A nanobody against Vibrio thymidylate kinase

A loop phenylalanine marks this site on Vibrio thymidylate kinase, the enzyme that phosphorylates dTMP. It forms a nonpolar patch with neighbouring phenylalanines and the N-terminal methionine, beside the more polar end of the C-terminal helix. All the complexes described here are predicted, and effects on binding are computed from them, not measured.

Target sequence: MFIVIEGVDGAGKSEQISRVCSYFASLGFDVEITREPGGTPAAEAIRSVLLDDSFEEVIHSETEMLLFLASRNQHYKNKIKENLQKGKFVVCDRFEPSTYVYQCMNDNSLFSSYNALKKAIGFKCEPDLTFVLDIPYETYEERMISRGKRNRLDPNGKEDFDKIRNRYKEYCWLNPHAICIDGVGTMDEVFERIKNHLDNESRL

Starting nanobody: QLQLVESGGGLVQAGGSMRLSCAASRNIRHYLMGWHRQAPGKQRELVAKILFTVTAYADSVKGRFTISRDNTKNTVYLQMNSLKVEDTAVYYCAARRLDDTTTYWGQGTQVTVSS

In silico complex, binder last:
Amino acid sequence: MFIVIEGVDGAGKSEQISRVCSYFASLGFDVEITREPGGTPAAEAIRSVLLDDSFEEVIHSETEMLLFLASRNQHYKNKIKENLQKGKFVVCDRFEPSTYVYQCMNDNSLFSSYNALKKAIGFKCEPDLTFVLDIPYETYEERMISRGKRNRLDPNGKEDFDKIRNRYKEYCWLNPHAICIDGVGTMDEVFERIKNHLDNESRL
Amino acid sequence: QLQLVESGGGLVQAGGSMRLSCAASRNIRHYLMGWHRQAPGKQRELVAKILFTVTAYADSVKGRFTISRDNTKNTVYLQMNSLKVEDTAVYYCAARRLDDTTTYWGQGTQVTVSS
């Protein structure tokens, strides 16, 4: 069973992944935790290129999209697919929604190109559930005050944050397997919302 | 309220195969389903369990037994291959809904493996 946890940094993804993993482990099942970009040696090398701030050039959105797809294809075929075939839970920190949101924000034709490339390379992967953790800007800012590091994908101010947030909400509206979860409250309160979907979701 | 009925038990020779079925009286989609067994003079032990598409097995049956489910038939199966005399037991179907603490049990089906 393939589960994806999505959202902005500061939305609580790591805390919820840990809780989802502990829930299924308490039921006596094996859980594989992974992340994107990365998850295999080659995919981690691609991650290093994507996150490197030392380049003195503009990295184009289509270049990023291609690198994310390349990393994702390696990660899926060499780790995710194998663990699913072993009958495990796989919980992944970020997946295709991140590409829709971050690389394809203002260019739906770029996401159409992404989907065409997936088809051309025979990449077929549909998560059983995707949980998008939704938080308002003030919650994001409060949680991110102590982080100390910013990456080039982090939003600049409220307006930029709201575009990212709205793009995630659009993904949930377009994709029936994606569930927008209220990420406000304690991590236990947020997990109870996720658990209620796991216990009662009719699509499973 | 959930009723479980096992079938497919009987006598089989060592090295043989057998398939057990567990029919449920209602939809089992959100149930943790399992097979347990109890040999004479021993405690009941977990054999296999399934939640959605995810499976787990006791070490003693890994690679020999396969649990599966058909939600359209409300049925869970246990395919038992390479049977050993040590697999002789009464096999019980078990179910627990994820939001509940109550476990439902079938009446059991006898599996006897002869040498």

Numbering runs sequentially along each chain, without an antibody scheme. The binder's CDR2 initially covers the target's Met1, Phe24, Phe29 and Phe89, while CDR1 and CDR3 meet the stretch from Asp199 to Leu204. Each mutant is made from the best design so far and compared with it.

The p.Arg29Tyr and p.Thr55Ile mutant is predicted to lose much of its affinity. In CDR1, Arg29 lies against the target's Leu204 and hydrogen-bonds to its backbone, while Thr55 in CDR2 pairs backbone to backbone with the target's Gly87. The mutant cannot be placed reliably. A rigid ring may be a poor substitute for arginine, but either mutation could be responsible.

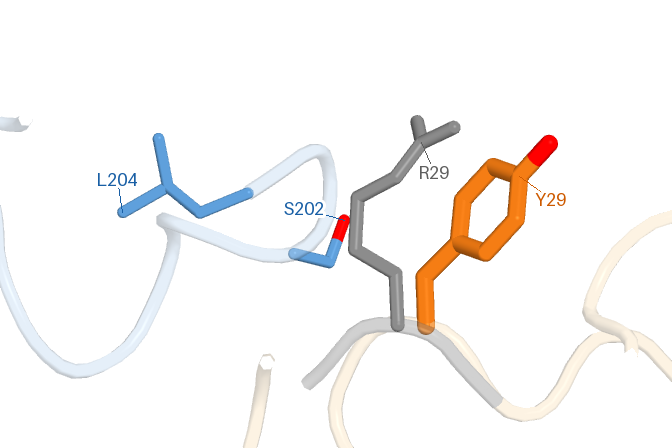
The p.Arg29Tyr mutation, with the old side chain in gray, the new in orange, and target residues Ser202 and Leu204 in blue. Only one of the repeated predictions is pictured each time, with dashes for its possible hydrogen bonds; the description keeps to bonds found in a majority of the models.

According to the model, p.Phe52Ile likely diminishes binding greatly. The CDR2 phenylalanine rests against the target's Met1, Phe89 and Leu204, and with isoleucine no dependable binding mode emerges. Hydrophobicity alone seems insufficient here, since a short, branched side chain lacks the reach and flat face of a ring.

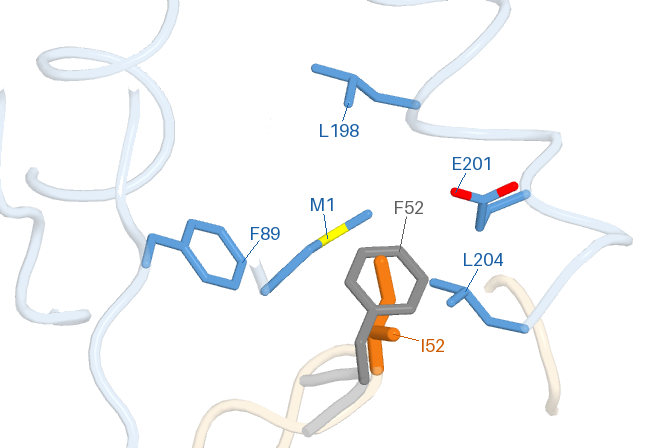
The p.Phe52Ile mutation among target residues Met1, Phe89, Leu198, Glu201 and Leu204.

The computed verdict on p.Leu98Lys with p.Asp99Lys is far poorer binding. In CDR3, Leu98 leans on the target's Asp199, and Asp99 only grazes that residue and Asn200. Lysines might seem suited to an acidic neighbour, yet the modelled complex becomes uncertain and offers no evidence of a salt bridge.

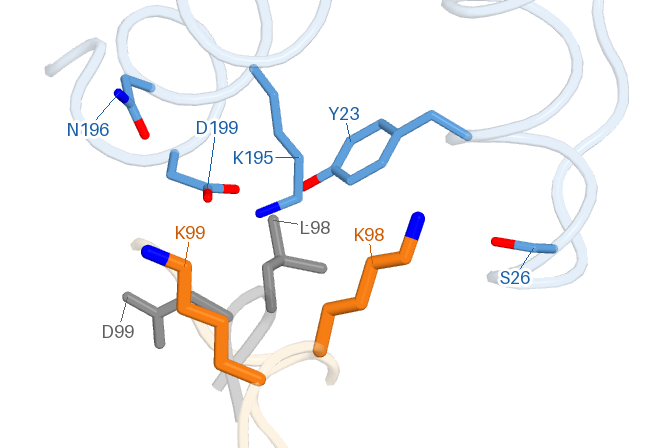
The p.Leu98Lys and p.Asp99Lys mutations near target residues Tyr23, Lys195 and Asp199, with the earlier binder superimposed on the new pose.

The expected effect of p.His30Tyr with p.Leu98Met is to reduce binding sharply. His30 in CDR1 fits against the target's Asp199, Asn200 and Glu201, hydrogen-bonding to the Glu201 backbone. Both mutations thus alter residues that meet the end of the target's helix, but the new orientation is too doubtful to show which matters more.

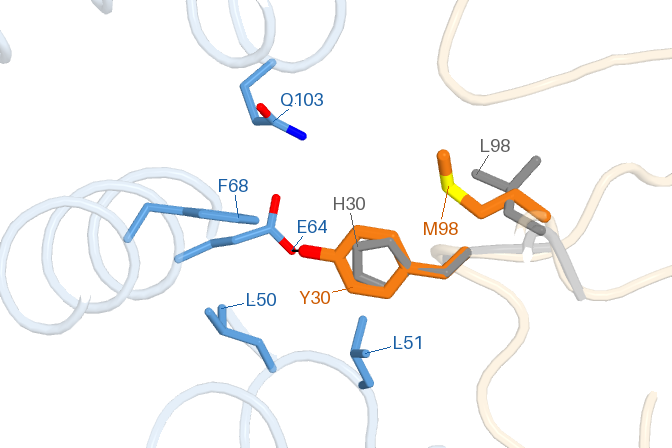
The p.His30Tyr and p.Leu98Met mutations near target residues Leu50, Glu64 and Phe68, with the earlier binder overlaid on the new pose.

Carrying p.Leu98Tyr and p.Asp99Lys, the binder is predicted to bind far less readily. The leucine that meets the target's Asp199 gives way to a bulkier ring, and the adjacent charge is reversed. No trustworthy contacts emerge to explain the loss, and the starting nanobody remains the best design so far.

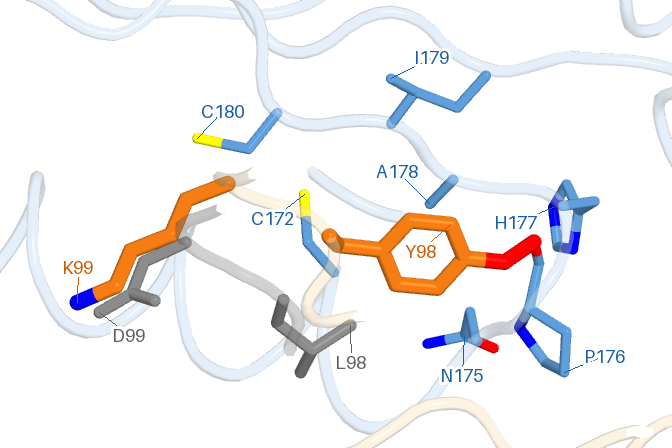
The p.Leu98Tyr and p.Asp99Lys mutations near target residues Cys172 and Asn175 to Cys180, with the earlier binder superimposed on the new pose.

The p.His30Arg and p.Phe52Trp mutant is expected to gain affinity. Trp52 keeps the contacts with the target's Met1, Phe89 and Leu204 and extends to Phe24 and Glu201. Arg30 hydrogen-bonds to the target's Asn200, replacing histidine's bond to Glu201. Elsewhere, the binder's Arg29 stops packing against target Leu204, and its Leu51 leaves target Phe24 and Phe89. The larger indole plausibly fills the nonpolar patch better, although its contribution cannot be separated from arginine's. Both mutations are carried forward.

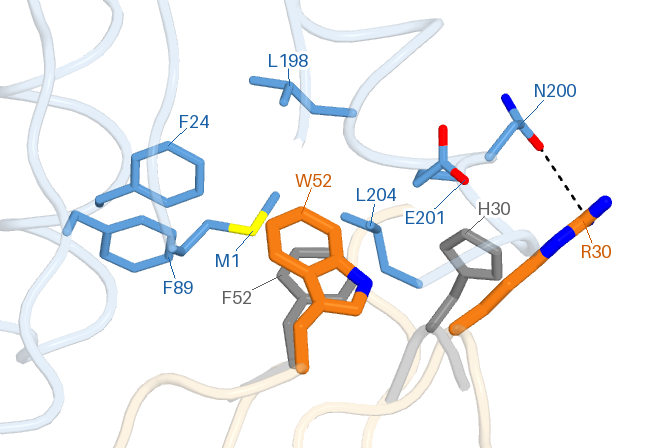
The p.Phe52Trp and p.His30Arg mutations with target residues Met1, Phe24, Phe89, Asn200, Glu201 and Leu204.

By the model's account, p.Val54Ala likely enhances binding. This CDR2 valine touches the target's Met1, Phe29, Lys88 and Phe89, whereas alanine reaches only the phenylalanines. Meanwhile, the binder's Leu51 regains its contacts with target Phe24 and Phe89. Trimming one side chain apparently lets the surrounding loop settle better, and the alanine is kept.

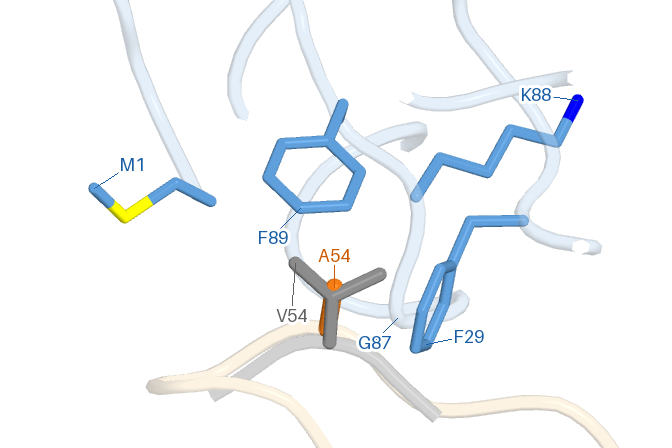
The p.Val54Ala mutation beside target residues Met1, Phe29, Gly87, Lys88 and Phe89.

For p.Trp52Arg with p.Thr55Met, the prediction is much poorer binding. Trp52 by now lies among the target's Met1, Phe24, Phe89, Leu198, Glu201 and Leu204, while the mutant finds no convincing position. Placing a charge in these largely nonpolar surroundings is probably costly, though the methionine might also disturb the backbone bond to the target's Gly87.

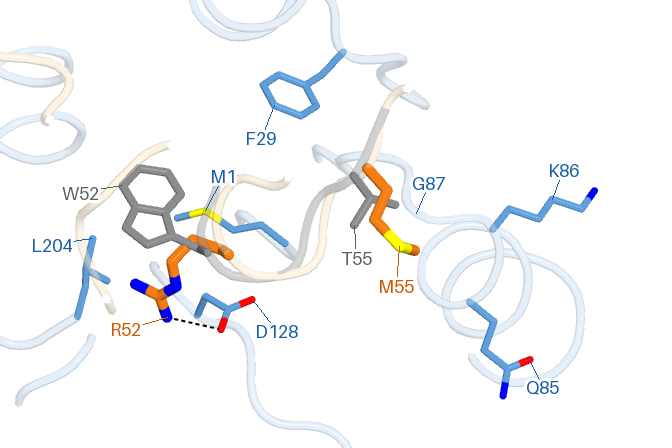
The p.Trp52Arg and p.Thr55Met mutations with target residues Met1, Phe29, Gly87, Asp128 and Leu204.

What p.Trp52Met and p.Asp99Asn do to modelled binding is reduce it greatly. Of the indole's target partners, methionine retains only Met1. The binder also loses the contact of Arg29 with target Ser202 and a hydrogen bond from Asn71 to the target's Leu204 backbone. Asn99 stays against target Asp199 and adds a hydrogen bond to Asn200, which appears too little to offset those losses.

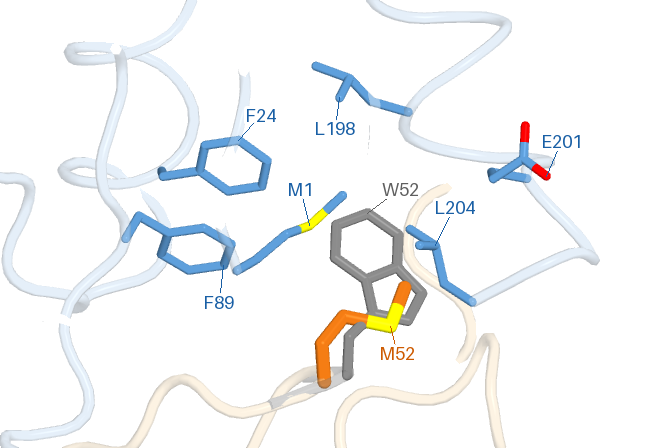
The p.Trp52Met mutation among target residues Met1, Phe24, Phe89, Leu198, Glu201 and Leu204.

With p.Thr53Ser and p.Asp99Gly, the binder is computed to bind more readily. In CDR2, serine preserves threonine's hydrogen bond to the backbone of target Met1. Asp99 has been lying against the target's Asp199, whereas glycine merely brushes that residue, Tyr23 and Lys195. Relief of repulsion between the aspartates is a reasonable explanation, but the smaller serine may also contribute. Both mutations are retained, although the binder's Leu51 slips off target Phe89.

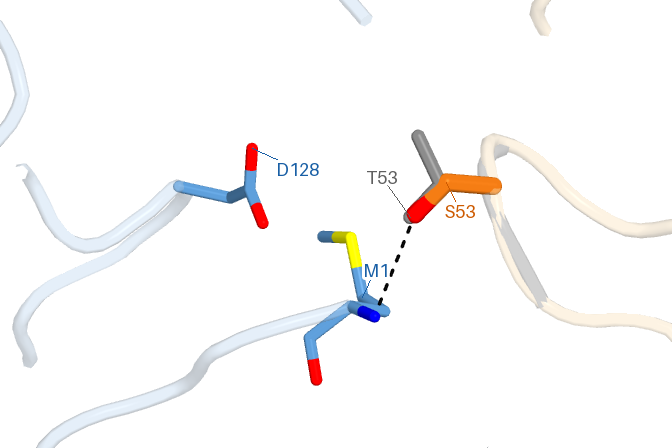
The p.Thr53Ser mutation with target residues Met1 and Asp128.

The p.Ala54Trp mutant is predicted to suffer a large loss of affinity. Alanine sits against the target's Phe29 and Phe89, and with tryptophan the binder's placement becomes unreliable. Together with the preference for alanine over valine, this suggests that there is little room at this position.

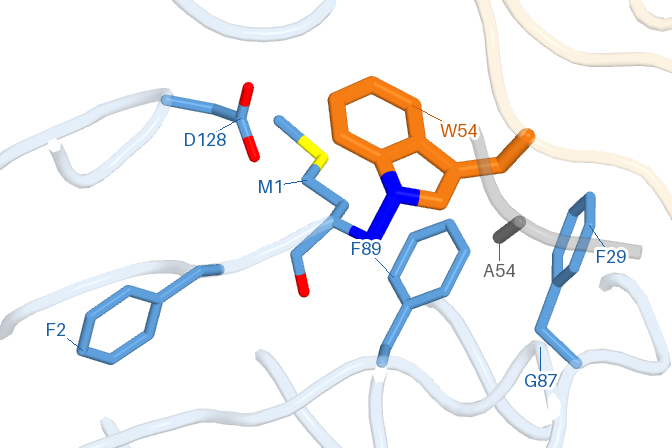
The p.Ala54Trp mutation near target residues Met1, Phe29, Gly87 and Phe89.

The model indicates that p.Leu51Met with p.Ser53Gln likely weakens binding substantially. In CDR2, Met51 keeps leucine's contacts with the target's Phe24 and Phe29 and adds Leu27 and Phe89. Gln53 hydrogen-bonds to the target's Asp128 instead of the Met1 backbone. Broader contact is thus no guarantee of improvement, and the cost may lie in the lost backbone bond or in ordering more flexible side chains.

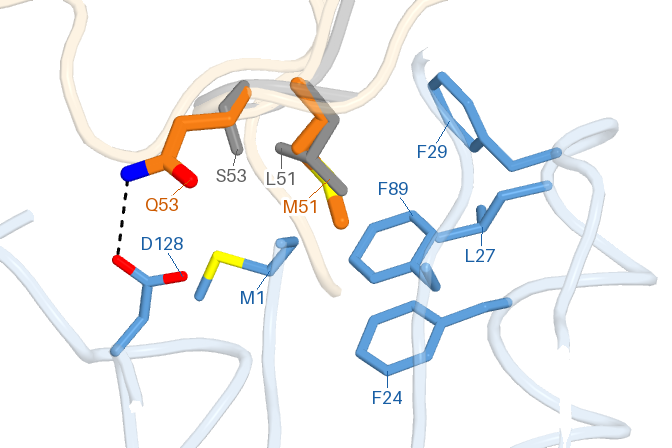
The p.Leu51Met and p.Ser53Gln mutations with target residues Met1, Phe24, Leu27, Phe29, Phe89 and Asp128.

The computed result for p.Arg30Thr is essentially unchanged binding. Threonine still rests against the target's Asn200 and Ser202 but lacks arginine's hydrogen bond to Asn200, while the binder's Leu51 recovers target Phe89. That bond seems either to be worth little or to be balanced by the regained packing. Arg30 stays.

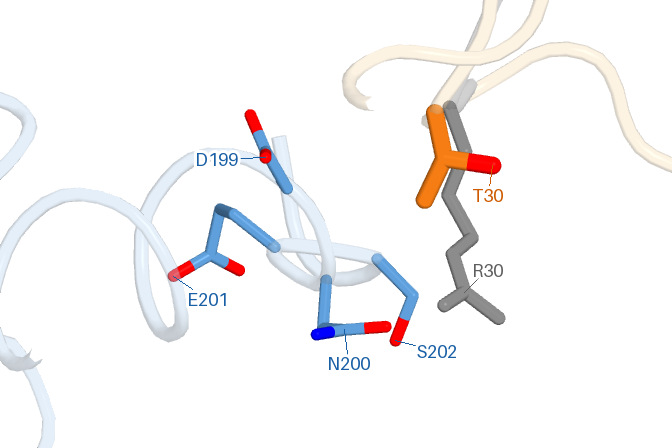
The p.Arg30Thr mutation beside target residues Asp199 to Ser202.

The predicted effect of p.Lys49Asp with p.Arg97Tyr is a steep reduction in binding. Lys49 in CDR2 lies along the target's Gly28 and Phe29 and hydrogen-bonds to the Leu27 backbone, whereas Arg97 in CDR3 scarcely reaches target Asn200. The mutant has no well-defined binding mode. Aspartate is shorter than lysine and cannot donate that bond, making it a plausible cause, though the tyrosine may share responsibility.

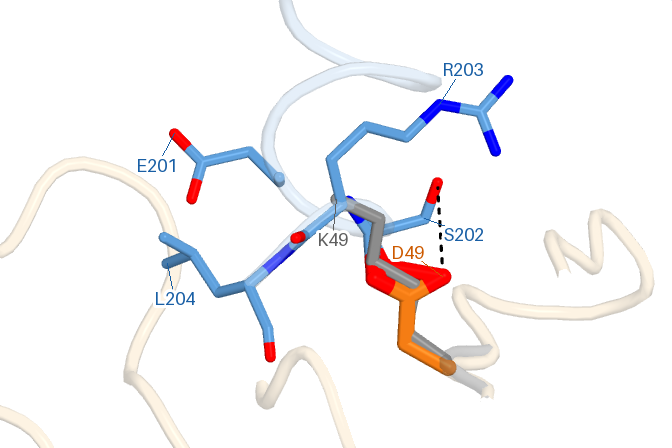
The p.Lys49Asp mutation near target residues Glu201 to Leu204, with the earlier binder overlaid on the new pose.

Bearing p.Trp52Phe and p.Arg97Tyr, the binder is expected to bind much less readily. Phe52 holds the target's Met1, Phe89 and Leu204 but gives up Phe24, Leu198 and Glu201, and Tyr97 only skims target Asp199 and Asn200. The binder's Arg30 gains a hydrogen bond to the target's Glu201 backbone and its Leu51 regains target Phe89, without making up the difference. The contacts point to the smaller ring, although the tyrosine's effect is not isolated.

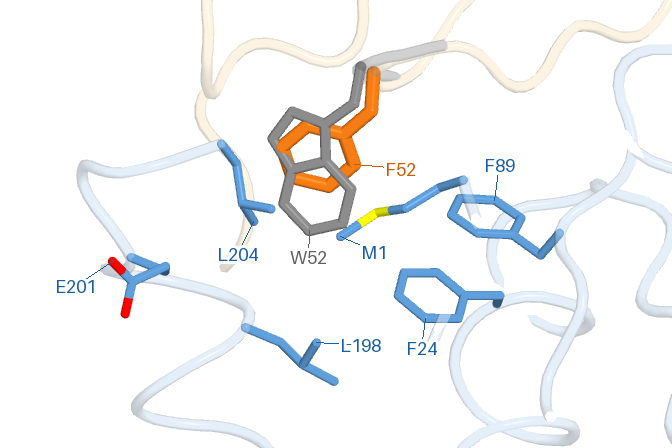
The p.Trp52Phe mutation among target residues Met1, Phe24, Phe89, Leu198, Glu201 and Leu204.

The best design overall combines p.His30Arg, p.Phe52Trp, p.Thr53Ser, p.Val54Ala and p.Asp99Gly. Its interface is modelled with confidence, and it is predicted to bind far better than the starting nanobody.

Final sequence: QLQLVESGGGLVQAGGSMRLSCAASRNIRRYLMGWHRQAPGKQRELVAKILWSATAYADSVKGRFTISRDNTKNTVYLQMNSLKVEDTAVYYCAARRLGDTTTYWGQGTQVTVSS

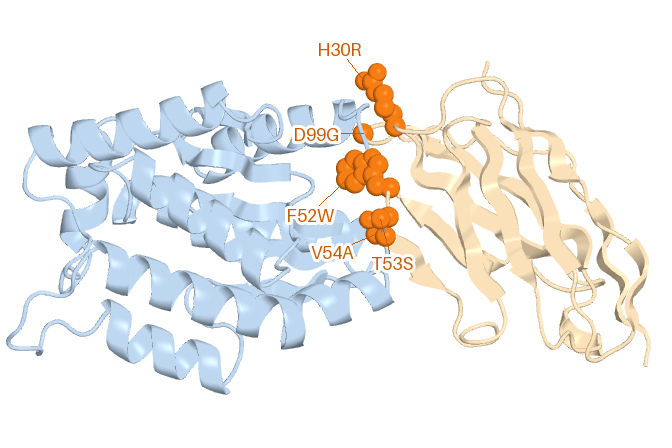
The whole final complex, with the target in pale blue, the binder in pale orange, and side chains that differ from the start as orange spheres.

Against this target, the predictions favor a CDR2 closely fitted to the phenylalanine patch. Binder position 52 calls for a broad aromatic side chain, with tryptophan spanning the target's Met1, Phe24, Phe89, Leu198 and Leu204, while position 54 does best with a small alanine. The binder's Leu32, Leu51 and Ala56 complete the cover of target Phe29. Around this core, the favored design hydrogen-bonds to the target's backbone, from Lys49 to Leu27, Ser53 to Met1, the Thr55 main chain to Gly87, and framework Arg69 to Leu204.

At the polar edge, the predictions accept arginine or threonine at binder position 30 and favor a design with Leu98 and Gly99 opposite the target's Asp199. They argue most directly against isoleucine at binder position 52 and bulk at 54. With less certainty, because those mutations come in pairs, they also discourage other replacements of Trp52, an acid at 49, longer side chains at 51 and 53, and lysines at 98 and 99.